The starting design was a 123-residue nanobody (VHH) seated against the helices of a putative zinc-finger protein from Betaproteobacteria.

Target sequence: MMNCKQATRMVSAGLDRKLALSERLALRVHLFLCERCSNFARQSRFLRQAAQAAARRDKSDAER

Starting design: QLQLVESGGGLVQAGGSLRLSCTASGFTLEMGWFRQGPGKEREFVASIIWFIGVGNYADSVKGRFTISRDNAKNTLYLQMNSLKSEDTAVYYCAATTGLSITPEPTEEDVDYWGKGTRVTVSS

Backbone model:
Amino acid sequence: MMNCKQATRMVSAGLDRKLALSERLALRVHLFLCERCSNFARQSRFLRQAAQAAARRDKSDAER
Amino acid sequence: QLQLVESGGGLVQAGGSLRLSCTASGFTLEMGWFRQGPGKEREFVASIIWFIGVGNYADSVKGRFTISRDNAKNTLYLQMNSLKSEDTAVYYCAATTGLSITPEPTEEDVDYWGKGTRVTVSS
């Protein structure tokens, strides 16, 4: 059974690389059972997406 | 090439019910519904991991909406009860070819979108 430390590390890794299907399934089972890790996953992804959006705007400005 | 075909939208009075359907032409691992109200960004409504059958819901629809699936027909359903004017939107069926690393898929996770079906809730 995946613990919270493993789950949060796996979320972080999944922001940078494609996780195998078995890893994603194990993670989703943990997230179903653990609201704290679910909130961590949502927050981590939101922050990564916001940072990526800011970086795209900078490139667009530079290309004008 | 996966196609998603929605149906079941329409006009309904507040407090009423509608059931949306979405038929997929192929295999997916996670499916769900998003909606876009007038002048708003598209937002998550509900999702289901196909083989497990466990649904996840946005807070705004919990207790009123139920997501389900029919494996034999490859069809996703959204039962919408106790509809409010705030539920007025175009509802989009969405499918991913993998599992999201969050409990809910985001728009970034979605590989295939339906054309959308309009739901209008009158007061």
């Amino acid at each position: 059974m995946m613990n919270c430390k493993q789950a949060t590390r796996m979320v972080s890794a999944g922001l940078d690389r494609k996780l195998a299907l078995s890893e994603r399934l194990a993670l989703r089972v943990h997230l179903f059972l653990c609201e704290r890790c679910s909130n961590f996953a949502r927050q981590s992804r939101f922050l990564r997406q916001a940072a990526q959006a800011a970086a795209r705007r900078d490139k667009s400005d530079a290309e004008r | 090439q996966l196609q998603l075909v929605e149906s079941g939208g329409g006009l309904v009075q507040a407090g009423g019910s509608l059931r949306l359907s979405c038929t997929a032409s192929g295999f997916t691992l996670e499916m769900g519904w998003f909606r876009q109200g007038p002048g708003k960004e598209r937002e998550f409504v509900a999702s289901i991991i196909w083989f497990i059958g466990v649904g996840n819901y946005a807070d705004s629809v919990k207790g009123r909406f139920t997501i389900s699936r029919d494996n034999a027909k490859n069809t996703l359903y959204l039962q919408m009860n106790s509809l409010k004017s705030e539920d007025t939107a175009v509802y989009y069926c969405a499918a991913t070819t993998g599992l999201s690393i969050t409990p809910e898929p985001t728009e970034e996770d979605v590989d295939y979108w339906g054309k959308g079906t309009r739901v209008t809730v009158s007061s």

All structures and binding effects described here were predicted by computation, and none was measured in a laboratory. Residues are numbered sequentially along each chain, without an antibody numbering scheme.

Most contacts came from the binder's long third loop. Its L99 and I101 lay against largely nonpolar surface, S100, T102 and P103 made backbone hydrogen bonds with target R28, and E104 and D109 paired with target R42 and R45, respectively. Outside that loop, binder E30 and I49 met target R28, and binder V54 met target F32. Each candidate was built on the best design so far, called the baseline, and compared with it.

The first candidate carried V54→W, enlarging the valine that rested on target F32. It was predicted to outperform the starting design and became the baseline. The tryptophan reached target V29 as well as F32, so it probably helped by covering more nonpolar surface.

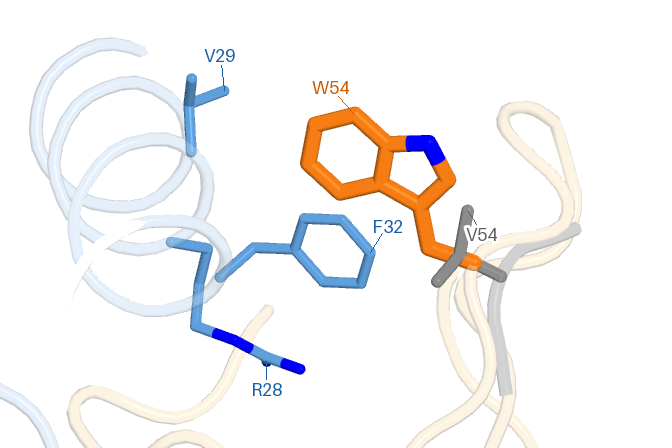
V54→W beside target R28, V29 and F32, with the old side chain in gray, the new one in orange and target residues in blue. In every panel, a dashed line is a polar contact in that particular model; the discussion ignores those that don't recur across predictions.

Next came P103→L with T106→E. The proline had a backbone hydrogen bond to target R28 and lay against L31, S38 and R42, while the threonine hydrogen-bonded to target R45. Our model suggested that the pair severely hindered recognition of the target. No reliable bound arrangement emerged, and neither edit could be blamed alone.

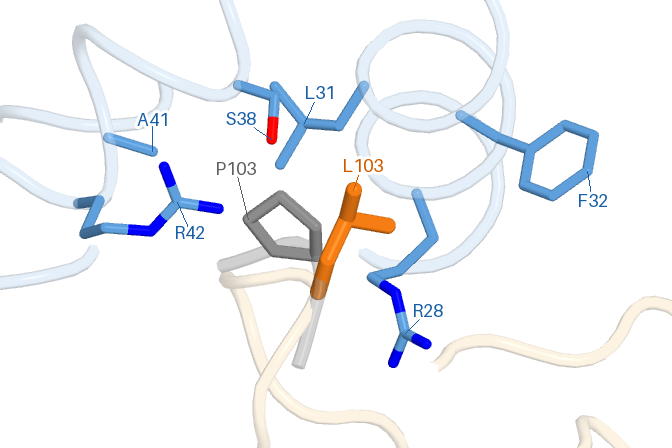
P103→L among target R28, L31, F32, S38, A41 and R42.

S100→G removed a hydroxyl at a position that hydrogen-bonded to target R45. The variant was expected to be less able to bind. Glycine only grazed target R24 and R28, binder T102 lost its hydrogen bond to target R45, and binder L29 left target L21. The serine may have steadied the loop for its neighbours.

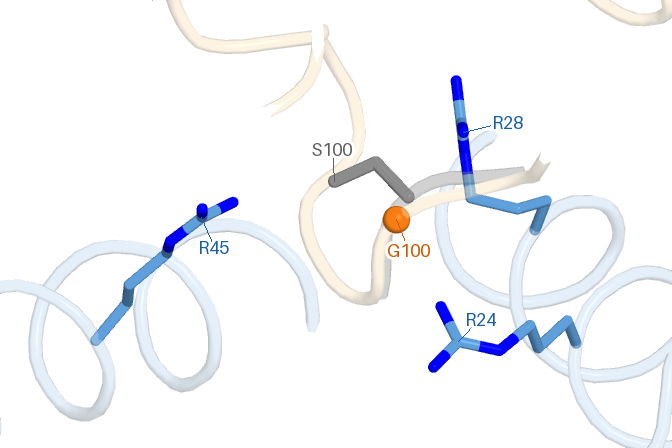
S100→G near target R24, R28 and R45.

Another candidate combined W54→M, on target V29 and F32, with T106→E, on target R45. In the prediction it outperformed the baseline, and both edits were carried forward. Methionine touched target R28, V29 and F32. Glutamate formed a salt bridge with target R45 and a hydrogen bond with Q49, and binder E108 also gained a bridge to that arginine. Flexible packing and added charge pairing were both plausible contributors, but their shares could not be separated.

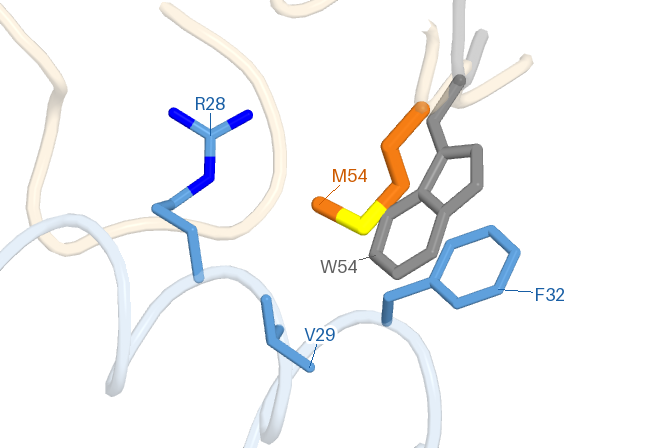
W54→M beside target R28, V29 and F32.

G55→T added a side chain where glycine had only brushed target F32. Modelling suggested essentially no effect on recognition, so the baseline kept glycine. Threonine made equally little contact, probably because the position lay at the rim of the interface.

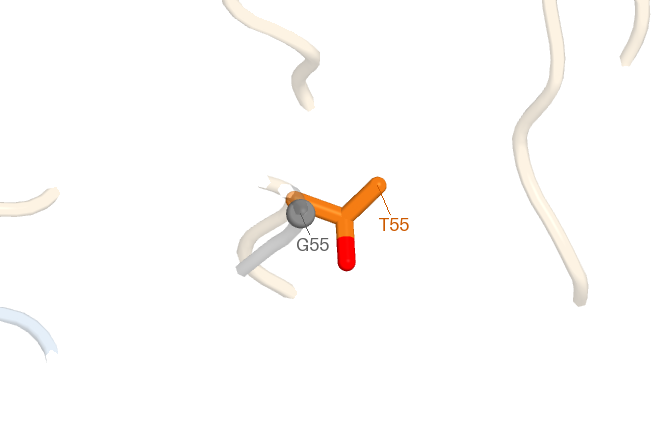
G55→T, with no target residue close enough to be drawn.

G98→N and E104→D changed a glycine that scarcely reached target R24 and a glutamate paired with target R42. This variant was predicted to be much less able to bind. Yet asparagine settled against R24 and aspartate kept the salt bridge, so the contacts did not explain the drop or show which edit caused it.

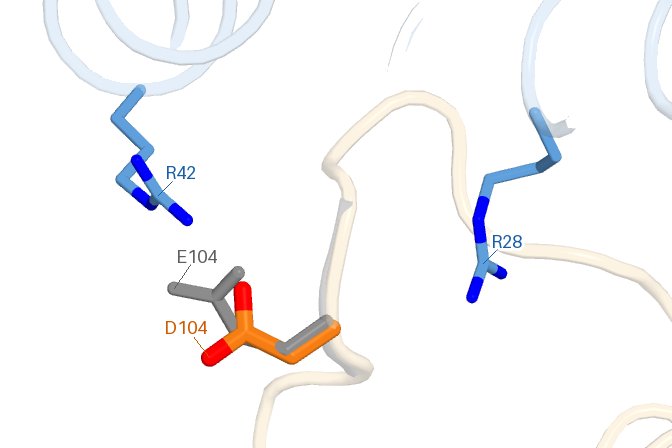
E104→D near target R28 and R42.

S100→R replaced the serine bonded to target R45 with a long, positive side chain. Its computed standing was far below the baseline, and the binder could not be placed with confidence. Crowding, or repulsion from target R28 and R45, may have been responsible.

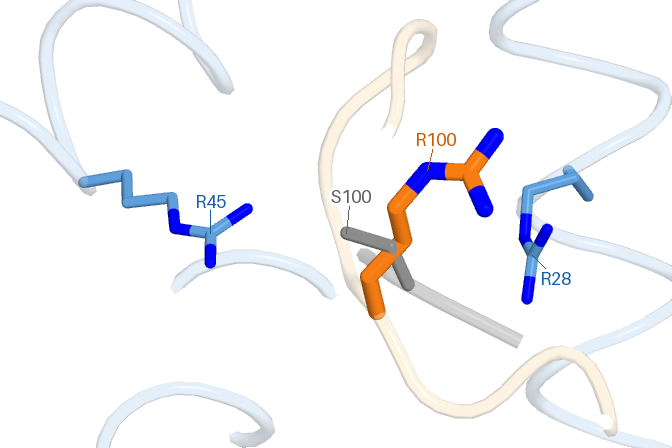
S100→R near target R28 and R45.

T102→Y and P103→E altered two residues whose backbones bonded to target R28. The threonine also met target A41 and R45, and the proline met target L31, S38 and R42. Our model suggested that these edits greatly hindered recognition, and it gave no dependable structure of the complex. Added bulk and the loss of proline's rigidity could each have disturbed this closely fitted stretch.

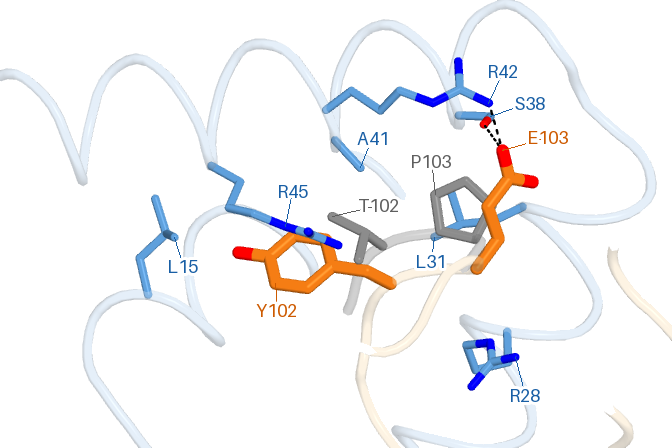
T102→Y and P103→E among target L15, R28, L31, S38, A41, R42 and R45.

D109→W exchanged an aspartate paired with target R45 for a large aromatic residue. The edit was expected to leave the binder far less able to bind. Its placement was uncertain, but lost charge pairing and extra bulk were both reasonable explanations.

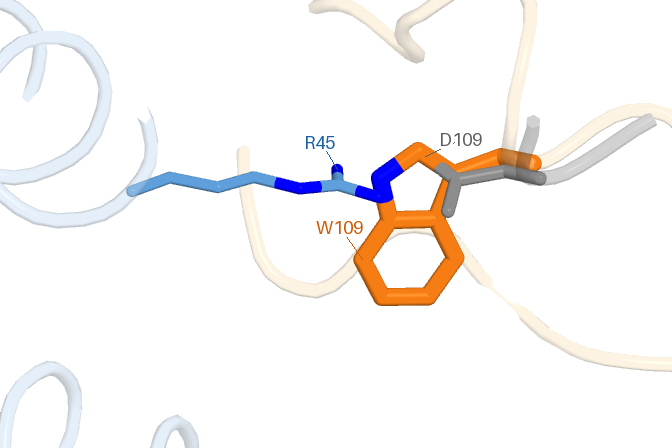
D109→W near target R45, with the variant laid onto the earlier design's pose.

S100→Y put a hydroxyl-bearing ring in place of the serine bonded to target R45. It was predicted to underperform the baseline by a wide margin, with no trustworthy bound arrangement. Together with glycine and arginine, this suggested that the position needed a side chain both small and able to hydrogen-bond.

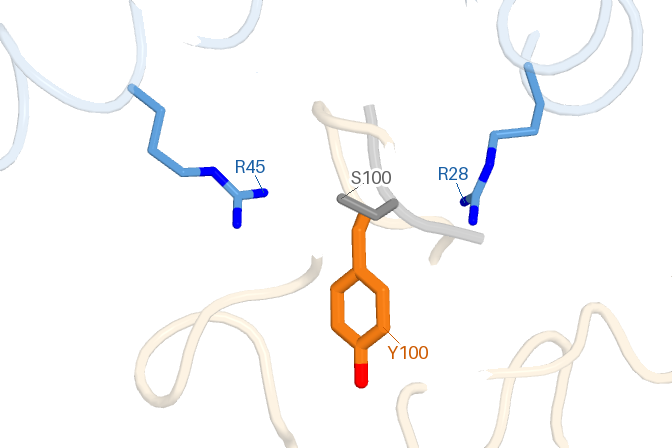
S100→Y near target R28 and R45.

G98→E introduced an acid where glycine had hardly touched target R24. Our model suggested that it enhanced recognition, and it joined M54 and E106 in the baseline. The glutamate lay against target K18 and formed a salt bridge with it, while binder I101 gained contact with target V11. Engaging this lysine, in a loop of the target, was the likely benefit.

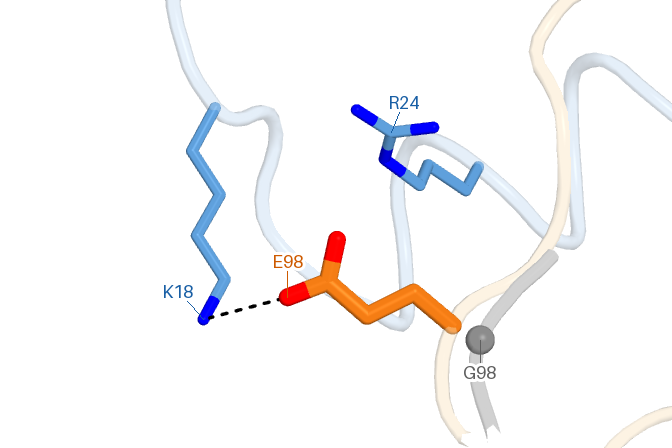
G98→E near target K18 and R24.

E98→R then reversed the charge facing target K18. The variant was expected to be less able to bind, so glutamate stayed. The salt bridge disappeared, the arginine sat near the similarly positive target R24, and binder I101 left target V11. This supported the inference that negative charge suited position 98.

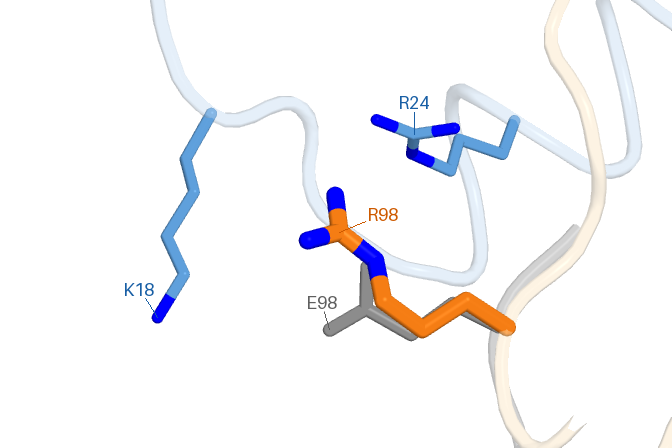
E98→R near target K18 and R24.

I101→A trimmed the isoleucine nestled among target V11, G14, L15 and L27. In the prediction it fell far short of the baseline. Alanine only skimmed its surroundings, and binder S100 and T102 both lost their hydrogen bonds to target R45. The isoleucine probably served as a hydrophobic anchor that also positioned the loop.

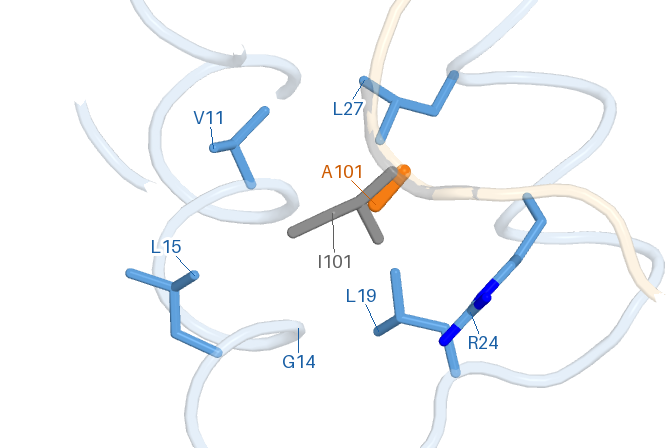
I101→A among target V11, G14, L15, L19, R24 and L27.

P103→S changed only the proline that bonded to target R28 and rested on L31, S38 and R42. Modelling suggested that it sharply hindered recognition. Serine kept the backbone bond and added a hydrogen bond to target S38, but the ring's packing was gone. Binder I101, T102 and E104 also lost interactions with target V11, R45 and R42, respectively. Proline's shape and stiffness seemed to matter more than an extra polar contact.

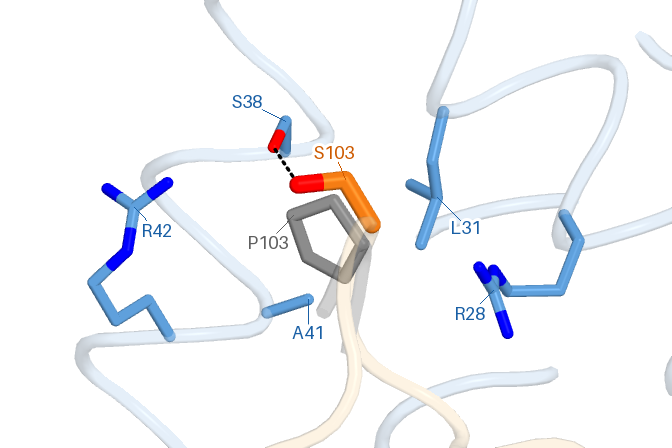
P103→S among target R28, L31, S38, A41 and R42.

M54→G with E106→R removed the side chain lying on target R28, V29 and F32 and reversed the charge facing target R45 and Q49. The pair was predicted to leave the binder much less able to bind. Glycine scarcely reached target F32, and arginine brought like charge against target R45. Contacts shifted elsewhere too, with binder I52 meeting target F32 and binder L99 trading target L21 for R28. Lost packing, repulsion or both could have accounted for the result.

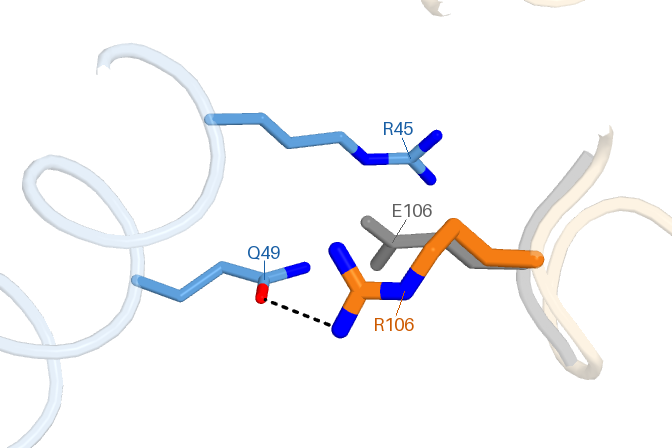
E106→R near target R45 and Q49.

L99→P came with S100→I. The leucine had lain on target L21, R24 and L25, with a backbone hydrogen bond to R24, and the serine had bonded to target R45. The candidate's computed standing was far below the baseline, and its position on the target was unresolved. Proline cannot donate a backbone hydrogen bond and isoleucine has no hydroxyl, so either edit might have been costly.

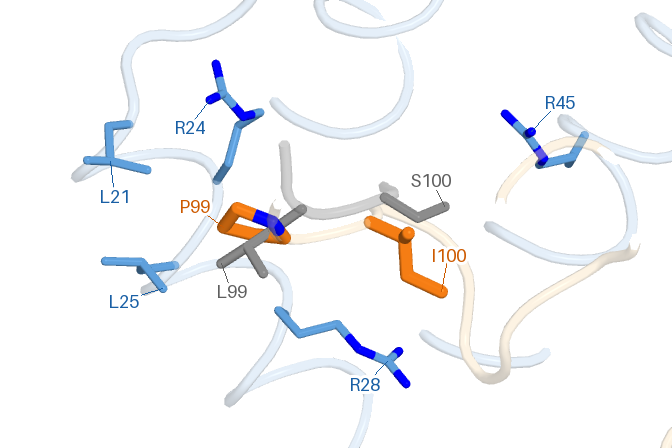
L99→P and S100→I near target L21, R24, L25, R28 and R45.

E30→D shortened the acid paired with target R28 by one carbon. Our model suggested that this strongly hindered recognition. The salt bridge survived, and only the contact of binder I101 with target V11 was lost. Glutamate's reach may have mattered, but the contacts did not explain so large an effect.

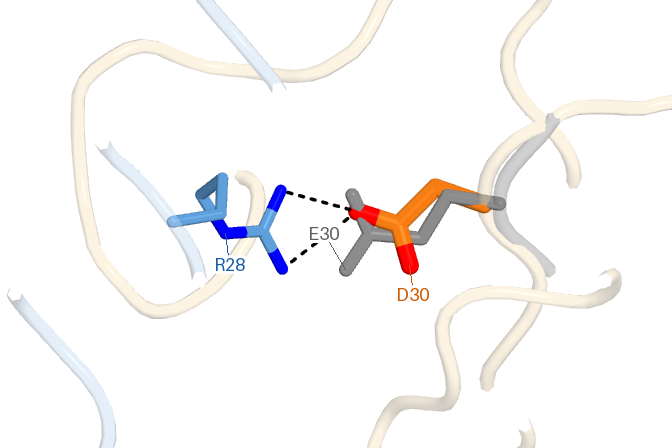
E30→D beside target R28.

E108→I put a nonpolar residue in place of a glutamate that bridged to target R45 and hydrogen-bonded to Q49. The variant was expected to be about as able to bind, and the baseline was retained. Isoleucine rested against target R45, while binder I101 left target V11 and binder E106 lost its bond to target Q49. With binder E106 and D109 still beside the arginine, this acid may have been dispensable.

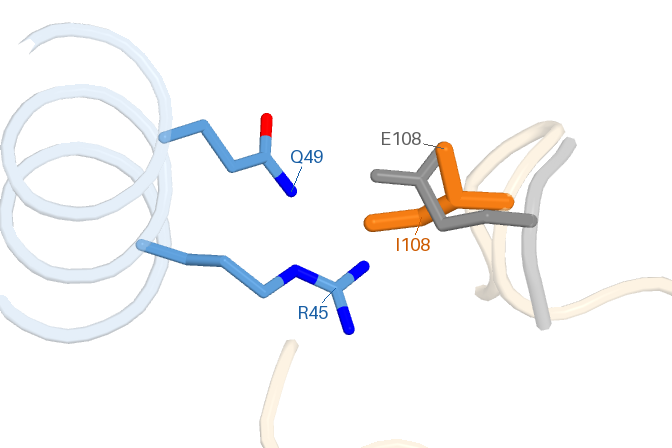
E108→I near target R45 and Q49.

The best design in the series carried V54→M, G98→E and T106→E relative to the start. It was predicted to bind far better than the starting design, with moderate confidence in the modelled interface.

Final design: QLQLVESGGGLVQAGGSLRLSCTASGFTLEMGWFRQGPGKEREFVASIIWFIGMGNYADSVKGRFTISRDNAKNTLYLQMNSLKSEDTAVYYCAATTELSITPEPEEEDVDYWGKGTRVTVSS

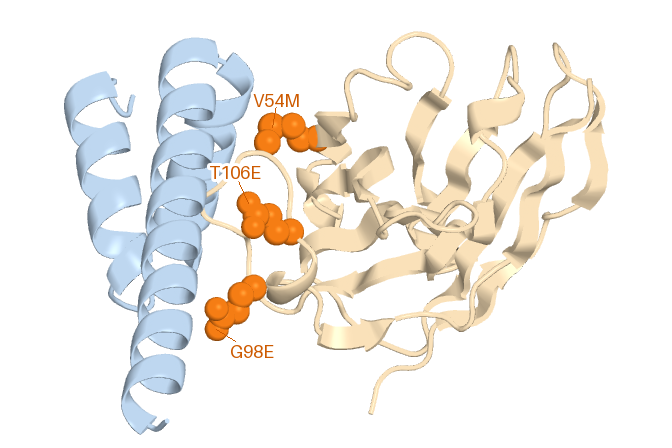
The whole final complex, with the target in pale blue, the binder in pale orange and the side chains that differ from the start as orange spheres.

For this target, the predictions favored a closely fitted loop surrounded by acidic side chains. At its centre, the binder did best with a small hydrogen-bonding serine at 100, a substantial hydrophobic residue at 101 and proline at 103. L99 and T102 also made extensive contacts, though neither was edited alone. A large nonpolar side chain at binder position 54 suited target V29 and F32. Around this core, the favored pairings were binder E30 with target R28, E98 with target K18, E104 with target R42, and E106 and D109 with target R45. Binder positions 55 and 108 each tolerated the one alternative tried.

The predictions disfavored positive charge near the target's arginines, bulky residues at 100 or 109, shortening the side chains at 30, 100 or 101, and replacing the proline at 103.